# A nanobody against a putative Se/S carrier protein-like domain

The target was a putative Se/S carrier protein-like domain-containing protein from Clostridiaceae, possibly a single domain of it.

Target sequence: MEKKYIVTFKNTHDAIKAEERCKENSIKITVIPTPTYITLSCGISIRLENGAFEQFKGICENIDYKSIYQQESNEYHEIKL

Starting nanobody (VHH) sequence: DVQLVESGGGSVQAGGSLRLSCAASGKTSGILTMGWFRQAPGKEREGVAAGYTLLGSEYYADSVKGRFTVSLDNAENTVYLQMNSLKPEDTALYYCAAAEEYEWGTVEPSQFAYWGQGTQVTVSS

Structure prediction before any mutation:
């Protein structure tokens, strides 16, 4: 039911730039600590709900992110755009 | 558990300055933002300023921009609020607050999980 998307980054610089891009495009994001089960990523990620994720997909080619995970309840799986 | 302790409140004349401090202790490693709220008698608690521990950006309410400066000391887990050019309308109980996540563009009380007990700031004309 409740779907959320986690966007991870290789470093803090990329996370900062992604936040700026989302702000510029009025995309509602939540900045979170990267979930502990996700490894090899910087400790900061952004969380997007369905509507915001659709907006994010429209600009993601201009954002340097590492991976995207779809979260349903307590299950996570990586997705590719 | 995060414990927040404010200090630095007091009384000053209009045009004066005060510096508030808030030290965080406990499980602080997950804190992504610390900030300041204020509440005047009969009014709702409002966001004043916030700083983000890892991303370096800052938030200020329009009413305090140019007069107040928030700063973070990550080594001491302490947030400061430098209040200059104080006005009587700045009189309020000032609260330190902390959160483990944040949404850009807003600083609302509901977004913060940890709160201090508040420190009184009184500005007389």

Residues are numbered sequentially along each chain, without an antibody numbering scheme. All structures and binding effects here were predicted by computation, and none was measured.

The site on the target combined a helical face (Thr12, Ile16, Glu19 and Lys23), a loop (Lys28 and Ile29) and a strand running from Thr30 to Pro33, with further strand residues Ile44 and Arg47 nearby. The nanobody met it with Leu32 from CDR1, Leu54 and Leu55 from CDR2, and Glu101, Tyr102, Glu103 and Trp104 from CDR3. Each trial was built on the running best and compared with it.

## Loop contacts along the helix and strand

Trial 1 changed the nanobody's tryptophan 104 to glycine. The tryptophan had rested against the target's Lys23 and Ile29. The predicted effect was negative. The variant could not be placed reliably on the target, but glycine has no side chain to cover those residues, and it may also have made CDR3 more flexible.

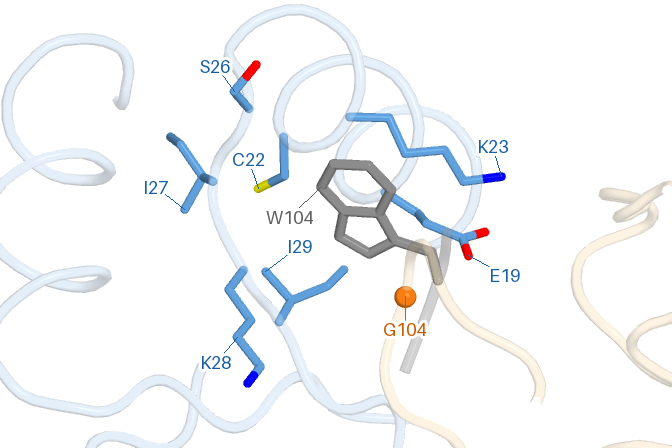
Tryptophan 104 to glycine near the target's Lys23 and Ile29, with the old side chain in gray, the new residue in orange and target residues in blue. The close-ups each come from a single predicted structure, whose polar contacts are dashed; a bond that most other predictions lack is treated as absent in the text.

In trial 2, leucine 55, which touched the target's Ile16, was changed to proline. Predicted binding was essentially unchanged, and the starting design remained the running best. Proline still reached Ile16, while the nanobody's Leu32 picked up the target's Ile44 and its Leu54 picked up Val31. Position 55 apparently did not need a full leucine side chain.

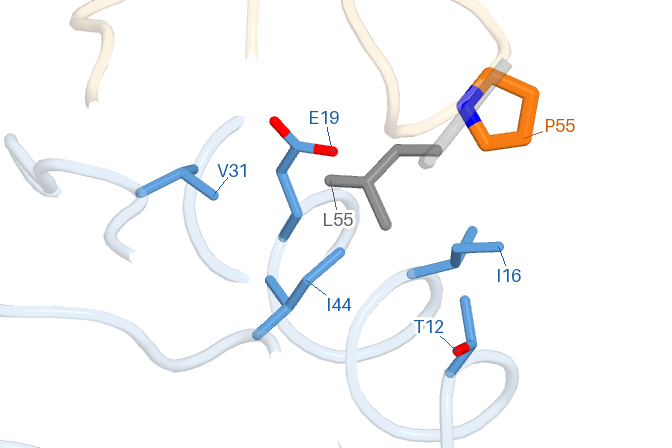
Leucine 55 to proline, with the target's Ile16, Val31 and Ile44.

Trial 3 combined leucine 32 to tryptophan with glutamate 101 to histidine. The leucine had lain on the target's Val31, Ile32 and Pro33, and the glutamate had touched Thr30 and Ile32 while forming a salt bridge to Arg47. The calculation disfavored the pair and gave no dependable arrangement of the complex. A bulky indole may have crowded the strand, and histidine could not supply the negative charge for Arg47, but the two effects could not be separated.

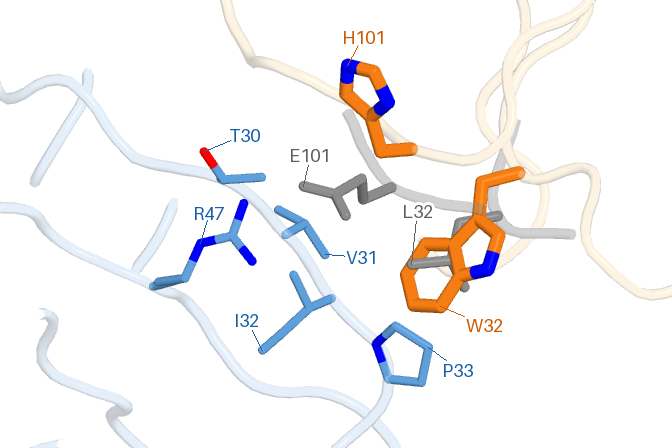
Leucine 32 to tryptophan and glutamate 101 to histidine, beside the target's Thr30 to Pro33 and Arg47.

Trial 4 changed leucine 55 to isoleucine and tyrosine 102 to phenylalanine. Leu55 had contacted the target's Ile16. Tyr102 had lain against Glu19 and Val31, with a hydrogen bond to Glu19 and a backbone-to-backbone hydrogen bond to Val31. This variant was predicted to bind more weakly, and its position on the target was uncertain. Loss of the tyrosine hydroxyl, the likely partner of Glu19, was a plausible cause, although the isoleucine may have contributed.

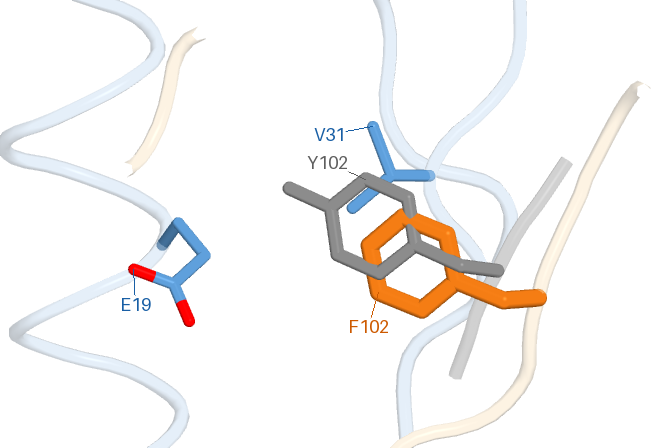
Tyrosine 102 to phenylalanine, with the target's Glu19 and Val31.

Trial 5 took leucine 55 to asparagine, again at the contact with the target's Ile16. The change was predicted to strengthen binding, and it was carried into a new running best. Asn55 only grazed the target's Glu19, which hardly explained the gain. A small polar side chain may have suited this position between a hydrophobic residue and a charged one.

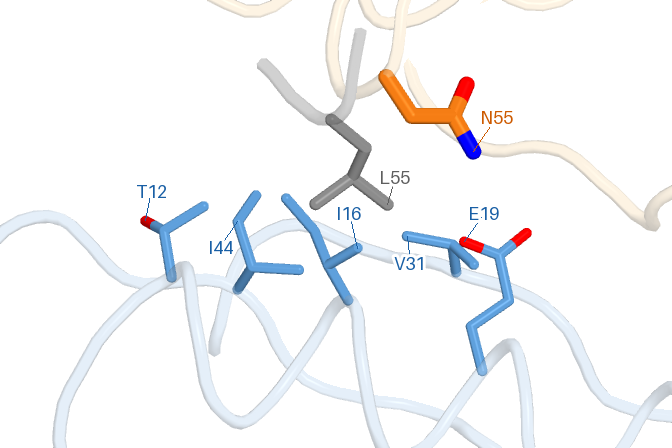
Leucine 55 to asparagine, near the target's Ile16 and Glu19.

Trial 6 paired leucine 32 to arginine with glutamate 101 to histidine. In the running best, Leu32 sat against the target's Val31, Ile32 and Ile44, and Glu101 still touched Thr30 and Ile32 and paired with Arg47. The predicted effect was strongly negative, with no trustworthy model of the complex. Arginine would have brought a charge into a hydrophobic patch just as the salt bridge was removed, and either could have been costly.

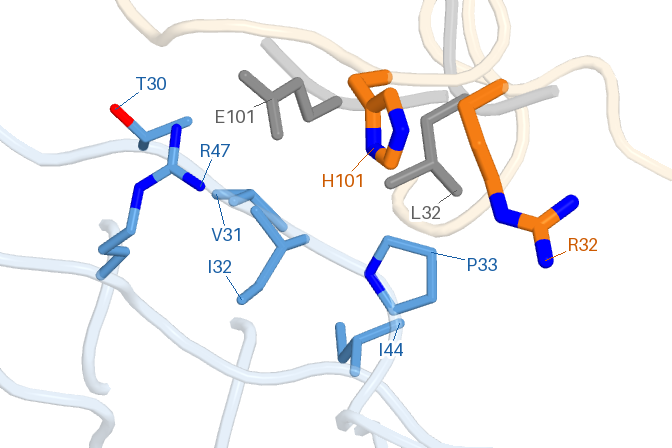
Glutamate 101 to histidine and leucine 32 to arginine, with the target's Val31, Ile32, Ile44 and Arg47.

In trial 7, leucine 32 went to isoleucine and tryptophan 104 to glutamine. Leu32 had covered the same hydrophobic patch, and Trp104 by then touched only the target's Lys23. The variant was predicted to bind much more weakly and could not be positioned with confidence. Isoleucine branches closer to the backbone than leucine, and glutamine lacks a flat ring to lay against the lysine's carbon chain. Either difference might have mattered.

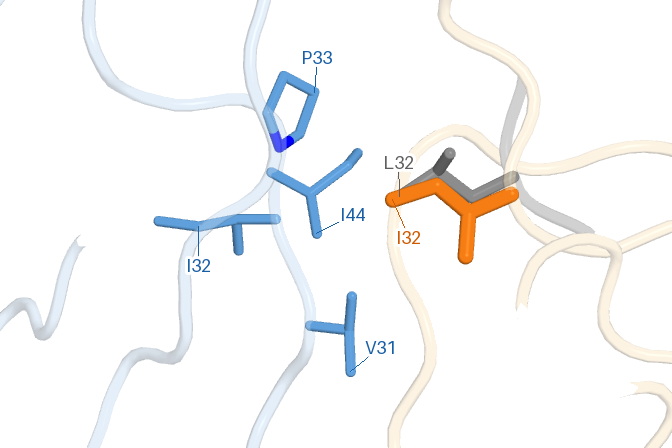
Leucine 32 to isoleucine, facing the target's Val31, Ile32, Pro33 and Ile44.

## CDR3, on and off the target

Trial 8 changed valine 107 to leucine, at a CDR3 position with no persistent contact with the target. The calculation favored it, and Leu107 joined Asn55 in the running best. The leucine made no persistent contact either, so the interface offered no explanation. It may have helped support the loop from within the nanobody.

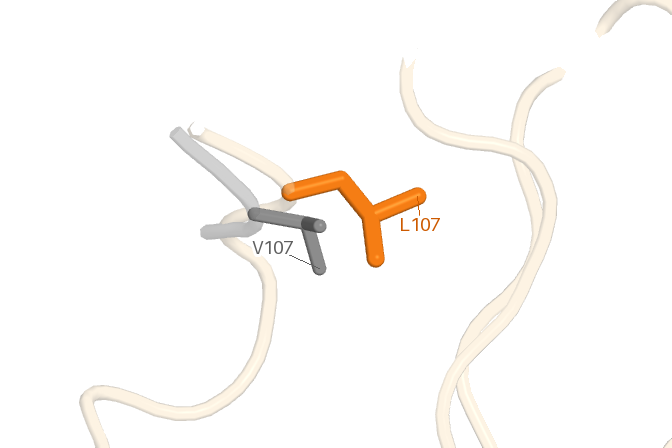
Valine 107 to leucine, with no target residue close enough to be drawn.

Trial 9 changed tyrosine 102 to asparagine, at the residue that touched and hydrogen-bonded to the target's Glu19 and Val31. This was predicted to weaken binding greatly, and no reliable placement emerged. Asparagine can form hydrogen bonds, but it was probably too short to reach Glu19 and cover Val31 as the tyrosine had.

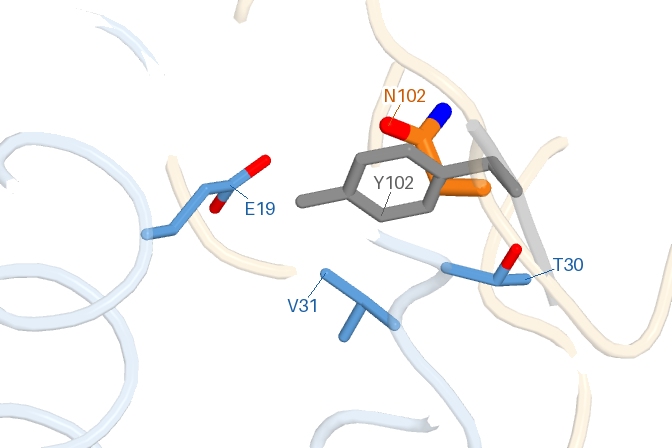
Tyrosine 102 to asparagine, with the target's Glu19, Thr30 and Val31.

Trial 10 joined tryptophan 104 to tyrosine with glutamine 111 to arginine. Trp104 had leaned on the target's Lys23, whereas Gln111 had no lasting contact. The predicted effect was positive, and both changes entered the running best. Tyr104 kept the Lys23 contact, consistent with an aromatic ring suiting that position. Arg111 lay near the target's Lys28, a pairing of like charges that would not ordinarily help. The contacts did not account for the gain, and neither change could be credited alone.

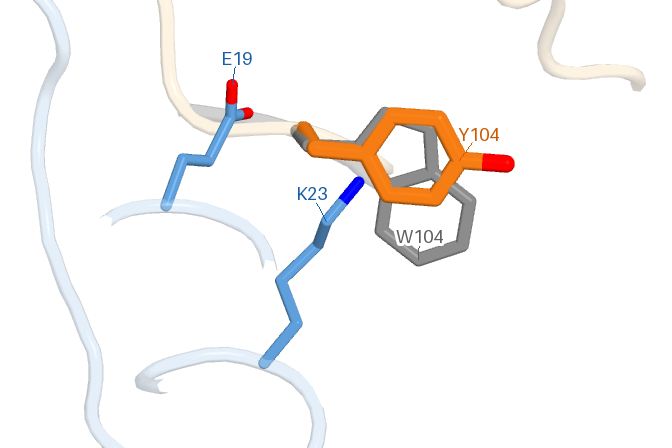
Tryptophan 104 to tyrosine, beside the target's Glu19 and Lys23.

## CDR1 and CDR2 around the site

In trial 11, leucine 32 was changed to valine, on its own, where it met the target's Val31, Ile32 and Ile44. The variant was predicted to bind more weakly. Valine merely brushed Ile44, the nanobody's Leu54 lost that residue, and Tyr102 lost its hydrogen bond to Glu19. The nanobody's Glu103 gained a salt bridge to Lys28 and a hydrogen bond to Thr30, while Arg111 came near the like-charged Arg47. The shorter side chain seemed to leave the hydrophobic patch underfilled, and the new polar contacts did not compensate.

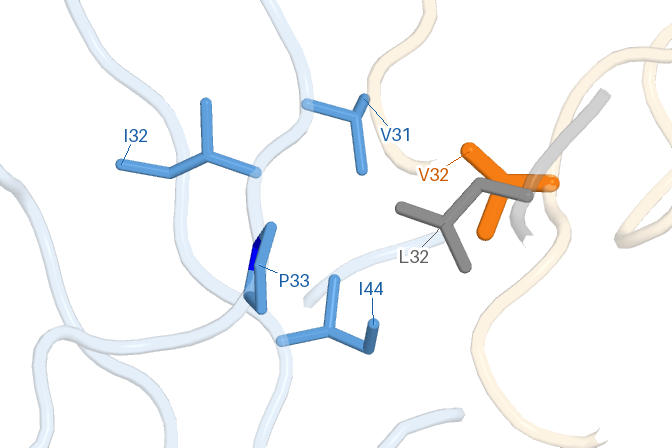
Leucine 32 to valine, opposite the target's Val31, Ile32, Pro33 and Ile44.

Trial 12 changed glycine 30 to asparagine, at a CDR1 position without a stable target contact. The calculation showed no clear preference, so the glycine stayed. Both Asn30 and the nanobody's Leu32 now reached the target's Pro33, suggesting that extra contact at this end of the strand was worth little.

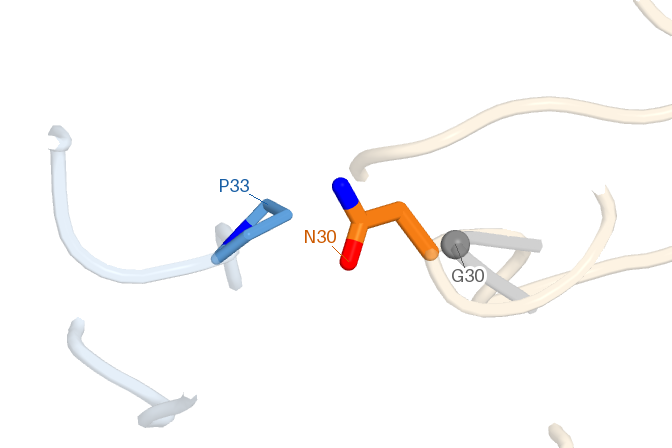
Glycine 30 to asparagine, next to the target's Pro33.

Trial 13 changed serine 57 to threonine in CDR2, where the serine had made no consistent contact. The predicted effect was about neutral, and the change was not kept. Thr57 skimmed the target's Lys23, Glu103 gained a hydrogen bond to Thr30, and Arg111 approached Arg47. Meanwhile Leu32 lost the target's Ile44, and Tyr102 lost its hydrogen bond to Glu19. These shifts may have offset one another, and they suggested that this hydrogen bond was not indispensable.

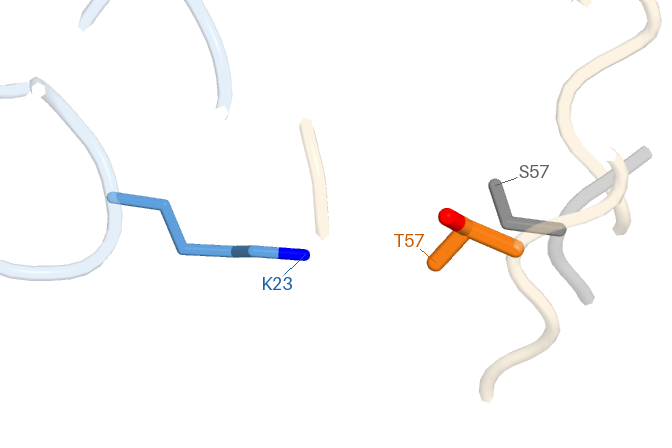
Serine 57 to threonine, near the target's Lys23.

## Around the target's Val31

Trial 14 changed tyrosine 102 to tryptophan, at the position bridging the target's Glu19 and Val31. The calculation strongly disfavored it. Trp102 retained the hydrogen bonds to Glu19 and the Val31 backbone and still touched Val31, but it no longer lay against Glu19. The nanobody's Tyr52 gained contact and a hydrogen bond with Glu19, and Glu103 bonded to Thr30, while Leu32 lost the target's Ile44 and Glu101 lost Ile32. The larger ring probably disturbed the surrounding fit, a cost that hydrogen bonds could not repay.

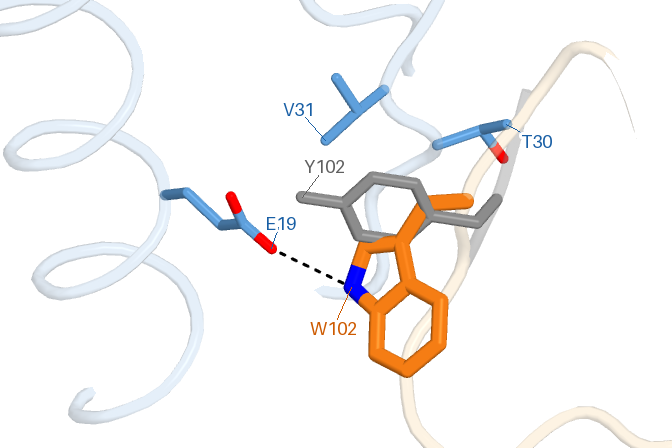
Tyrosine 102 to tryptophan, with the target's Glu19, Thr30 and Val31.

Trial 15 combined glutamate 101 to serine with tyrosine 102 to leucine. Glu101 had contacted the target's Thr30, Ile32 and Arg47, and Tyr102 its Glu19 and Val31. The pair was predicted to weaken binding severely, and the complex could not be modelled with confidence. Serine lacked the charge for the salt bridge and leucine lacked the ring and hydroxyl, though their shares of the loss were unknown.

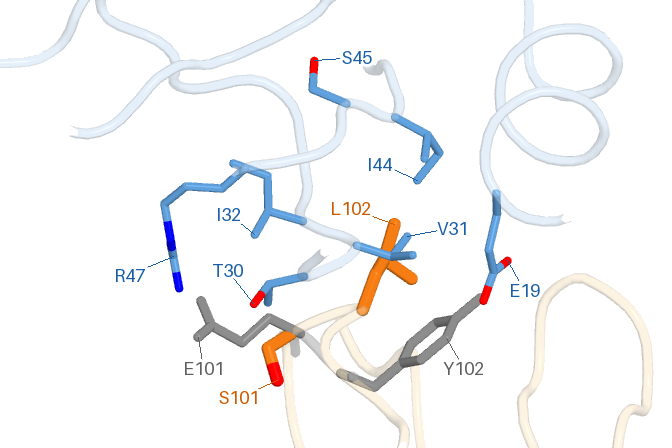
Tyrosine 102 to leucine and glutamate 101 to serine, laid onto the earlier design's pose beside the target's Glu19, Val31 and Arg47.

Trial 16 changed leucine 54 to valine, where the leucine touched the target's Ile16 and Ile44. The predicted effect was negative. Valine kept both contacts and the nanobody's Leu32 gained Pro33, so no lost contact explained the result. The shorter side chain may have filled the space less snugly.

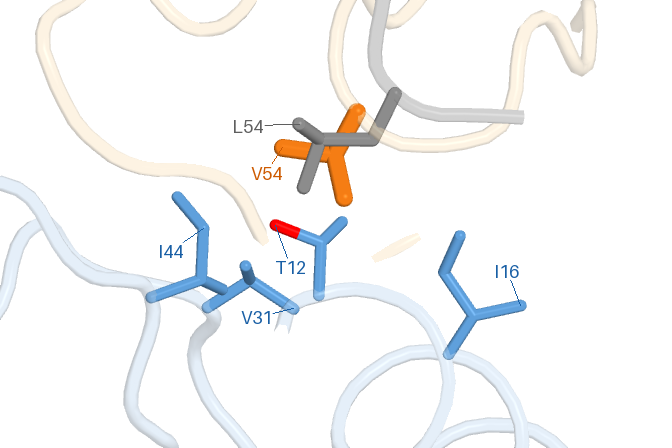
Leucine 54 to valine, with the target's Ile16, Val31 and Ile44.

## The complex as a whole

The overall best was the design from trial 10, carrying leucine 55 to asparagine, tryptophan 104 to tyrosine, valine 107 to leucine and glutamine 111 to arginine. It was predicted to bind much more tightly than the starting nanobody, with moderate confidence in the modelled interface. In that model, Asn55 touched the target's Ile16 and Glu103 lay against Lys28.

Final sequence: DVQLVESGGGSVQAGGSLRLSCAASGKTSGILTMGWFRQAPGKEREGVAAGYTLNGSEYYADSVKGRFTVSLDNAENTVYLQMNSLKPEDTALYYCAAAEEYEYGTLEPSRFAYWGQGTQVTVSS

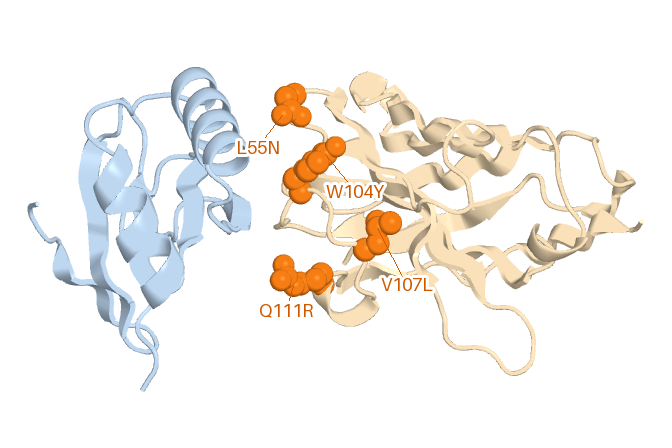
The whole final complex, with the target in pale blue, the nanobody in pale orange and the side chains that differ from the start as orange spheres.

## What the site asks of a binder

The predictions favored tyrosine at binder position 102, lying across the target's Glu19 and Val31 with its backbone bonded to the strand. Both a smaller polar residue and a larger aromatic one were strongly disfavored there. They also favored leucines at 32 and 54 over the hydrophobic surface of Ile16, Val31, Ile32 and Ile44, with valine a poorer substitute at either.

An aromatic ring at 104 appeared to suit the target's Lys23. Glutamate at 101, opposite Arg47, looked worth keeping, although it was never changed alone. Asparagine at 55 and leucine at 107 were each favored for reasons the contacts left unclear, and arginine at 111 was supported only in combination with Tyr104.

The calculations argued against shortening the leucines, removing the ring at 104 or replacing Tyr102. Added contacts at the margins, from positions 30 and 57, brought no clear predicted benefit, and new polar contacts did not make up for a poorer fit at the center.